# Side-chain substitutions in a minibinder against a DUF397 protein

The target was a DUF397 domain-containing protein from Streptosporangiaceae.

Target sequence: MVNPADLRAANIDNLIWRKSSFTANNGQCVEVADIPGLTAVAIRDSKNTGLPAARVSVSAWSAFLRALATEQLSAHHADPALDGRTLPSKTQPLEKAELYAVDLSDVTWLAAPGSNPEDRVEISYFALGAVALRDPAHADLRYTDREWDAFRRGVLADEFA

Starting binder sequence: SIEEEIKEEIREVIEELRIELKKVKSVKVAHQILYLRKLLQGLIDHPDDKELMELSVKAAKELKKLDPKFKKIYKKVKKIVKKLKKLNQ

In silico complex, binder last:
Amino acid sequence: MVNPADLRAANIDNLIWRKSSFTANNGQCVEVADIPGLTAVAIRDSKNTGLPAARVSVSAWSAFLRALATEQLSAHHADPALDGRTLPSKTQPLEKAELYAVDLSDVTWLAAPGSNPEDRVEISYFALGAVALRDPAHADLRYTDREWDAFRRGVLADEFA
Amino acid sequence: SIEEEIKEEIREVIEELRIELKKVKSVKVAHQILYLRKLLQGLIDHPDDKELMELSVKAAKELKKLDPKFKKIYKKVKKIVKKLKKLNQ
């Protein structure tokens, strides 16, 4: 198990970041990198690389990926009061700035079953298919429905193992 | 032009909703604000689209039902759509 203090202190400035092959050409995506010298990964918003990255052990990451790939973290498991409403095709997609304006104090957070609250990825489907992602150190990353769909497709294609 | 004046009215509502989004604590209300904002942005791009007009009025009504403070925004959206329908006759 990775020491939490070492995880928080790790230098992530020059990591090799991976993204889903399903990512649109604009480069807006979930990015993931191995943290050298630790058995851990970092997750960031490629559009807002100045935000703190989420950081978890490889085992926590693997558990999250398995839960996502086996539909244990779907919108059906989140909050049934949030509708699955999608934007009409003639509208512009959600923008990152809009997502980061939302107060998330009353959202439902999902995690891999049986996961450790001190070392896990948590997500919330909070509006129009957009996803918020956090870690125990309180990274706060937000992805549009399209970015998250591309990431999910990459997970199903075993691109992040 | 009349169309550009209507579009400016839409932009004012979009901005009003942006300001309100920052104050909202309920994710349900935030969700509906985002939805309505994107529909209204769509009306700027497609001012003759009847489906977007109908969805915008419905979305504004639902927003008012979630929180009555949005009654004025609902009235503005109805007035905007009425003007667009008249323009497109």
């Amino acid at each position: 198990m990775v020491n939490p203090a070492d995880l928080r202190a790790a230098n992530i400035d020059n990591l090799i970041w991976r993204k889903s092959s399903f990512t649109a050409n604009n480069g807006q995506c979930v990015e993931v990198a191995d943290i050298p010298g630790l058995t851990a990964v970092a997750i960031r918003d490629s559009k807002n690389t100045g935000l703190p990255a989420a950081r978890v052990s490889v085992s926590a990451w693997s558990a999250f990926l398995r839960a996502l790939a086996t539909e244990q973290l779907s919108a059906h498991h989140a909050d049934p009061a949030l509708d699955g409403r999608t934007l009409p095709s003639k509208t512009q997609p959600l923008e990152k700035a809009e997502l980061y304006a939302v107060d998330l104090s009353d959202v439902t957070w999902l995690a891999a079953p049986g996961s450790n609250p001190e070392d896990r990825v948590e997500i919330s489907y909070f509006a129009l298919g957009a996803v918020a992602l956090r870690d125990p150190a309180h990274a706060d990353l937000r992805y549009t429905d399209r970015e998250w769909d591309a990431f999910r497709r990459g997970v199903l294609a075993d691109e992040f193992a | 032009s009349i169309e550009e004046e209507i579009k400016e009215e839409i932009r004012e509502v979009i901005e009003e909703l942006r300001i309100e989004l920052k104050k909202v604590k309920s994710v349900k209300v935030a969700h509906q604000i985002l939805y309505l904002r994107k529909l209204l942005q769509g009306l700027i791009d497609h001012p003759d689209d009847k489906e977007l007009m109908e969805l915008s009025v419905k979305a504004a009504k639902e927003l008012k039902k979630l929180d009555p403070k949005f009654k004025k925004i609902y009235k503005k959206v109805k007035k905007i759509v009425k003007k667009l329908k008249k323009l497109n006759q």

All structures and binding effects described here were computed, and only experiments could confirm them.

## 1. Trial E62D

E62D left predicted binding essentially unchanged, and the starting design remained the baseline. In the binder's third helix, E62 had formed a salt bridge with target R85. The shorter aspartate hardly reached that arginine, suggesting that the bridge was dispensable.

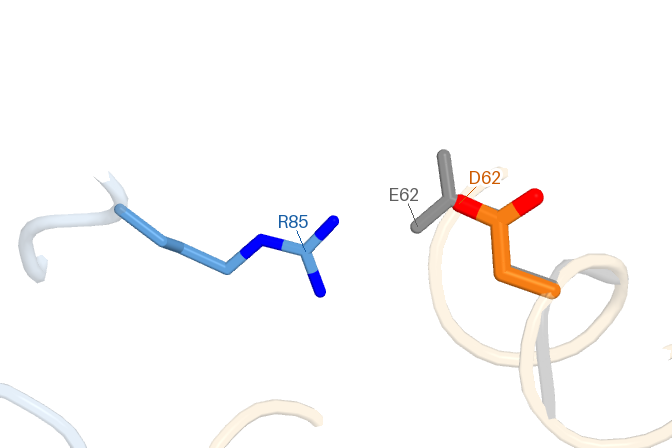
E62D beside target R85, with the old side chain in gray, the new one in orange and target residues in blue. Here and below, any dashes link polar atoms that lie close in one sampled model; some don't hold up in repeat predictions, and the text doesn't count them.

## 2. Trial Q41E + D49N

Q41E + D49N was strongly disfavored by the calculation and was discarded. Binder Q41, in the second helix, had grazed target E98, while binder loop residue D49 had formed a salt bridge with target K90. The variant could not be placed reliably on the target. Either a new negative charge near E98 or the loss of one near K90 could have been responsible.

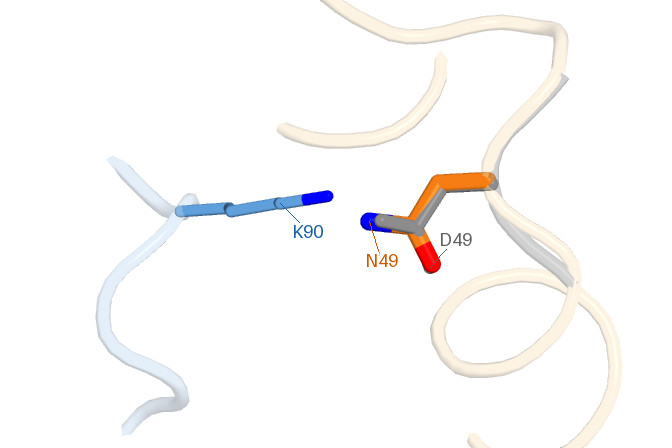
D49N near target K90, with the variant superimposed on the baseline pose.

## 3. Trial S26A + V27L

S26A + V27L made no appreciable predicted difference and was not kept. Alanine gave up the binder loop's marginal contact with target D106. In the second helix, V27 had touched target D106, V107 and F126, with a backbone hydrogen bond to D106. Leucine instead lay against target L82 and V107, and binder A30 lost contact with target V102. The exchanged contacts apparently balanced out.

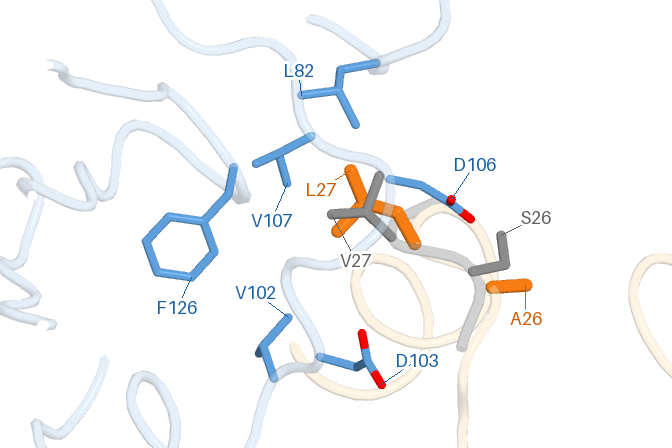
S26A + V27L among target L82, V102, D106, V107 and F126.

## 4. Trial D49L + L52V

D49L + L52V gave a far poorer predicted binder, so the baseline stood. Leucine could not replace the salt bridge from binder D49 to target K90, and valine shortened a third-helix side chain that had rested on target P88. The modelled binding position became uncertain, and the two effects could not be separated.

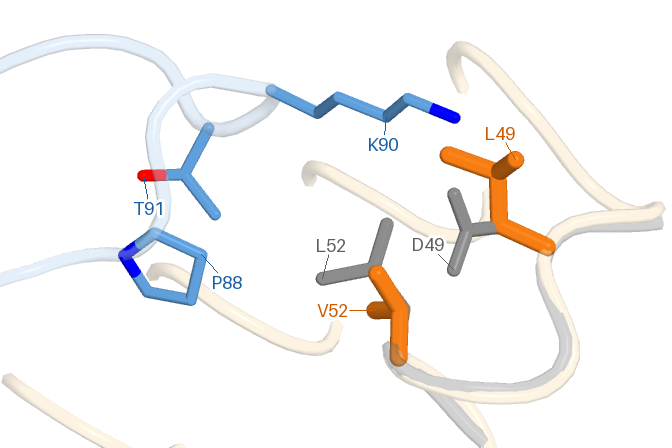
D49L + L52V near target P88, K90 and T91, overlaid on the baseline pose.

## 5. Trial I14A + H31Q

The calculation favored I14A + H31Q, which became the baseline. Position 14, in the binder's first helix, made no persistent target contact with either side chain. In the second helix, glutamine preserved the contacts of H31 with target A127 and L128 and added a hydrogen bond to the backbone of target D83, although binder H46 lost contact with target K90. The new bond was a plausible source of the gain, but neither substitution was tested alone.

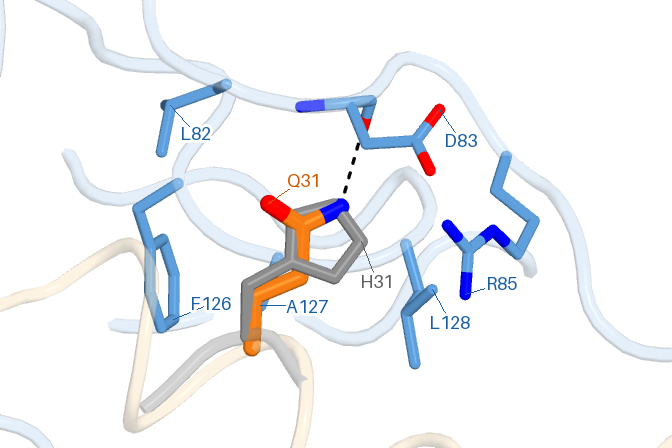
H31Q with target D83, A127, L128 and their neighbors.

## 6. Trial D45H

D45H was a poorer predicted binder and was dropped. At the end of the binder's second helix, histidine lay against target Q92, which aspartate had only brushed. Binder Q41 and H46 gained contacts with target Q92 and K90, respectively, but binder L34 and D49 lost their close fit against target L94 and K90. The new contacts may have been worth less than those displaced.

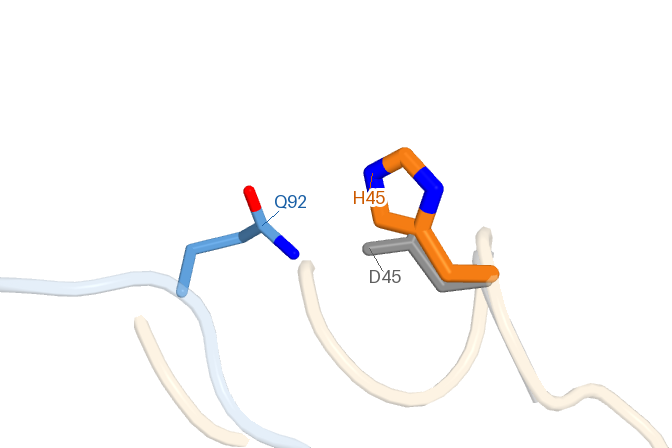
D45H next to target Q92.

## 7. Trial S26A + R37V

With S26A + R37V, the prediction stayed about level and the baseline was retained. Binder position 26 still skimmed target D106, while valine removed the second-helix salt bridge from R37 to target E98. Binder K28 and Q31 gained hydrogen bonds to the target backbone, as binder V27 lost contact with target L82 and F126, and Q31 with target L128. The bridge was thus either minor or compensated for.

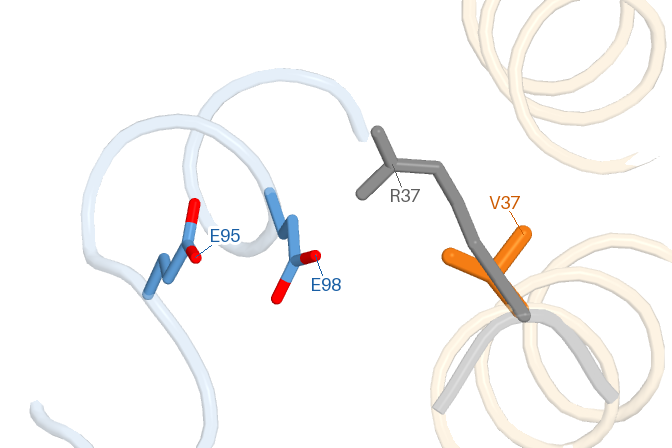
R37V opposite target E95 and E98.

## 8. Trial D49R

D49R was heavily disfavored by the calculation and was rejected. It put a positive charge where the binder's aspartate had paired with the positive target K90, and no dependable binding arrangement emerged. This single substitution isolated position 49. Together with the earlier asparagine and leucine variants, it suggested a need for the acidic group, although aspartate might also have supported the loop's shape.

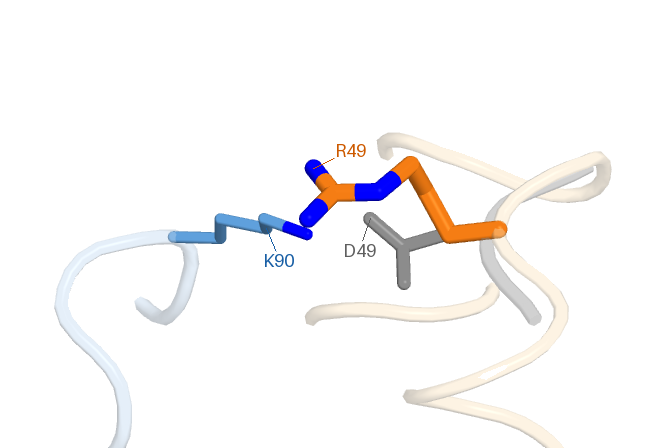
D49R near target K90, with the variant aligned to the baseline pose.

## 9. Trial L21V

L21V produced a better predicted binder and was carried forward. In the binder's first helix, leucine had rested against target A101, whereas the smaller valine only grazed target A101 and V102. Elsewhere, binder Q31 gained a hydrogen bond to the backbone of target L128. The binder may have settled differently, but the local contacts did not explain the gain.

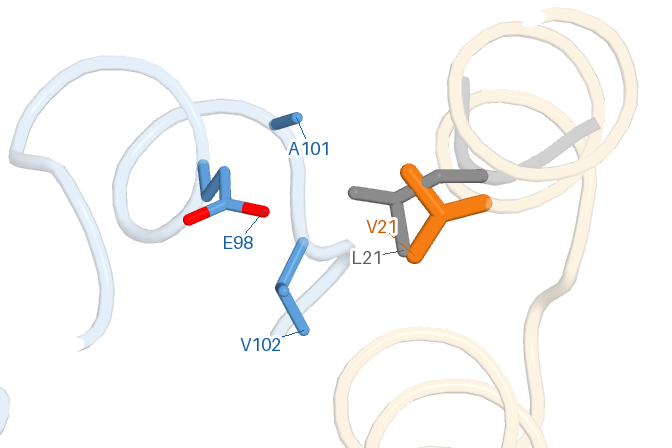
L21V facing target E98, A101 and V102.

## 10. Trial K38L

Predicted binding was far poorer with K38L, which was not adopted. From the binder's second helix, K38 had lain along target L87, Q92 and L94, hydrogen-bonded to the backbone of target P93 and formed a salt bridge with target E98. Leucine kept only the hydrophobic contacts with L87 and L94. Binder L55 reached target P88, but binder V27, D49 and E62 lost interactions. The site appeared to need both lysine's long hydrocarbon stem and its charged tip.

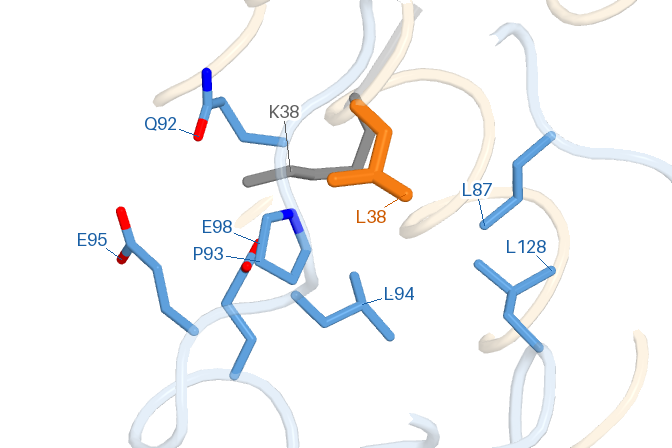
K38L surrounded by target L87, Q92, P93, L94 and E98.

## 11. Trial R18F

R18F was favored by the calculation and joined the baseline. Arginine in the binder's first helix had made no lasting target contact, whereas phenylalanine lay against A97, E98 and A101 of a target helix. Small alanines and a glutamate's hydrocarbon stem plausibly offered a good surface for an aromatic ring. Binder R37 and K38 also gained salt bridges with target E95.

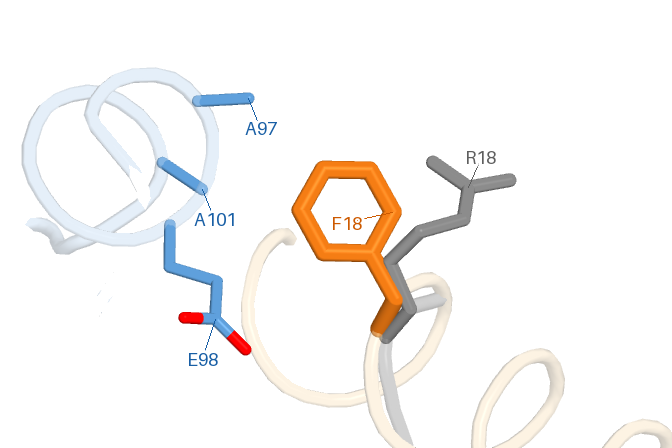
R18F alongside target A97, E98 and A101.

## 12. Trial L34A + D49L

L34A + D49L was a much poorer predicted binder and was set aside. Alanine truncated a second-helix side chain that had touched target L94 and E98, while leucine again removed the acidic partner of target K90. The complex could not be modelled with confidence. Since replacing D49 might alone have accounted for this, the importance of binder L34 remained unresolved.

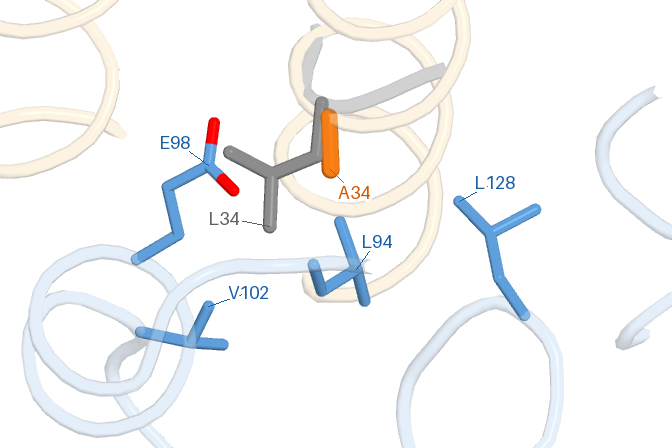
L34A near target L94, E98, V102 and L128, mapped onto the baseline pose.

## 13. Trial V27L

V27L alone was neutral in the calculation, and valine was retained. As before, the binder's leucine kept contact with target V107 but exchanged target D106 and F126 for L82. Binder Q41 gained a hydrogen bond to target E95, while binder A30 and E62 lost their interactions with target V102 and R85. This patch seemed to accept either aliphatic side chain.

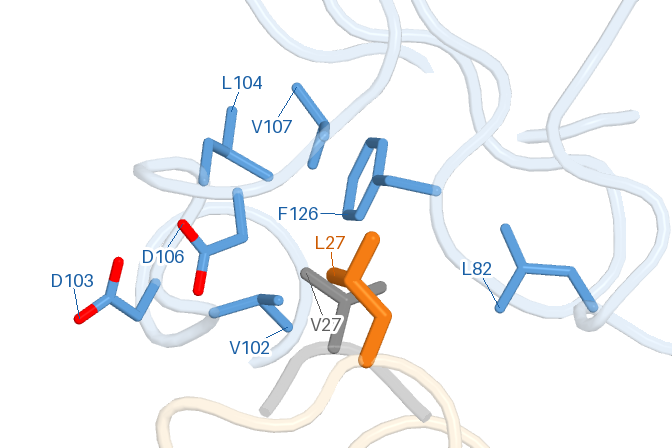
V27L amid target L82, D106, V107 and F126.

## 14. Trial E62I

E62I was neither favored nor disfavored by the calculation, leaving the baseline in place. The binder's isoleucine abolished the salt bridge to target R85 and found no stable substitute. As with E62D, the bridge appeared to contribute little.

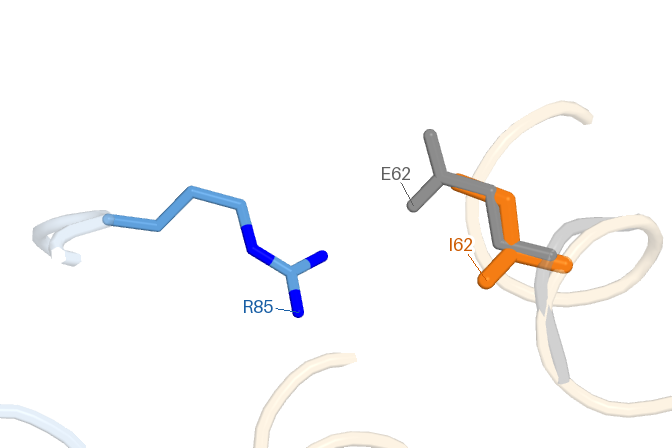
E62I in the vicinity of target R85.

## 15. Trial Q41Y

Q41Y yielded a comparable predicted binder and was not taken up. The binder's glutamine had only skirted target E95 and E98, and tyrosine made no sustained contact. Without a surface to rest against, an aromatic ring apparently added nothing.

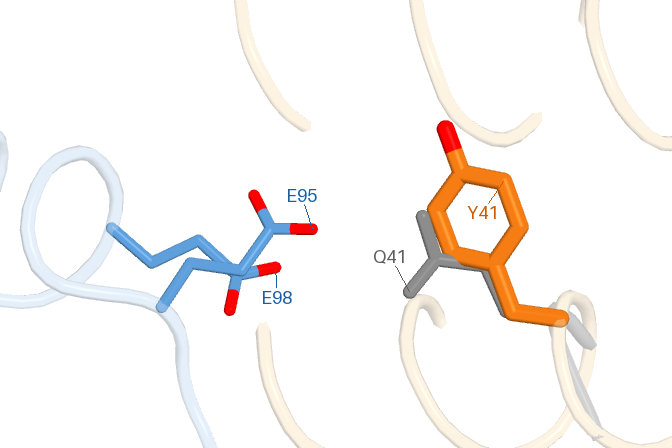
Q41Y near target E95 and E98.

## 16. Trial V21L

The reversion V21L had little predicted effect, so valine stayed. Leucine made fuller contact with target E98 and A101, while binder K38 fitted less closely against E98. Valine's earlier advantage was no longer evident with binder F18 present, suggesting that the preference depended on neighboring residues.

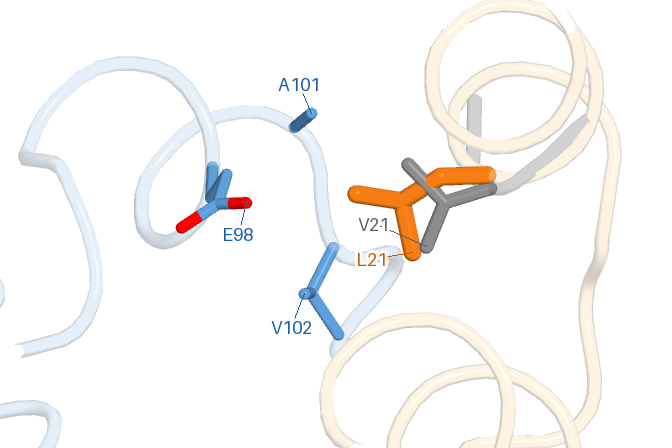
V21L beside target E98, A101 and V102.

## 17. Trial Q31D

Q31D left the prediction much as it was and was not retained. The binder's aspartate kept the contact with target A127 and the hydrogen bond to the backbone of target L128. It gave up the bond to target D83 but touched target L82 and formed a salt bridge with target R85. Binder E62 lost its own bridge to R85, and binder D49 fitted less closely against target K90. Different polar arrangements therefore seemed to serve about equally.

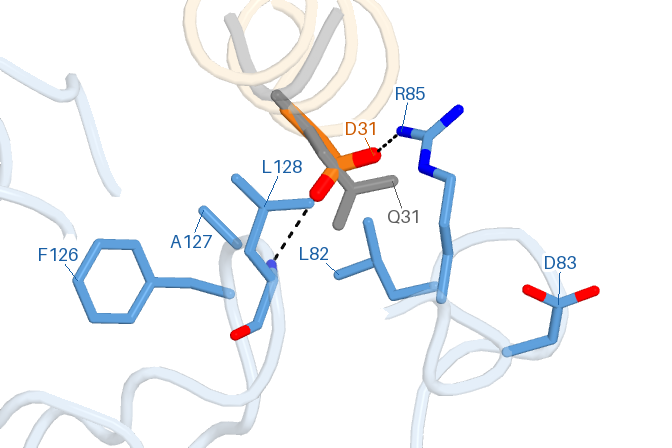
Q31D among target L82, D83, R85, A127 and L128.

## Final design and the target's preferences

The best design carried I14A + R18F + L21V + H31Q. It was a far better predicted binder than the starting design, with a confidently modelled interface.

Final binder sequence: SIEEEIKEEIREVAEELFIEVKKVKSVKVAQQILYLRKLLQGLIDHPDDKELMELSVKAAKELKKLDPKFKKIYKKVKKIVKKLKKLNQ

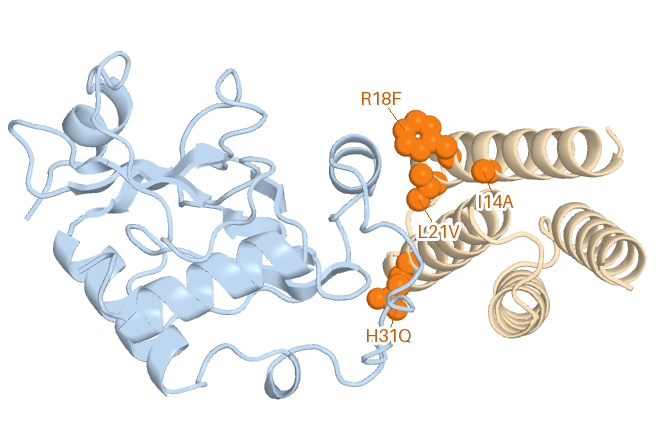
The final complex, with the target in pale blue, the binder in pale orange and side chains that differ from the start as orange spheres.

The predictions favored a binder that met the target's loop from L87 to E95 with well-placed charges: aspartate at binder position 49 for target K90, and lysine at 38 to reach target P93, E95 and E98. They also favored phenylalanine at 18 against the target helix bearing A97 and A101. Polar glutamine or aspartate suited position 31, near target A127 and L128, and valine or leucine suited 21 and 27. Binder L34, Y35, L39 and L52 supplied further nonpolar contact around target L87, P88, L94 and L128, although none was tested individually.

The changes to avoid, according to the calculations, were removing or reversing the charge at binder position 49, replacing K38 with a purely hydrophobic residue and, less severely, introducing histidine at 45. The salt bridges from binder R37 and E62 appeared replaceable, so a charge pair's predicted value depended on where it sat.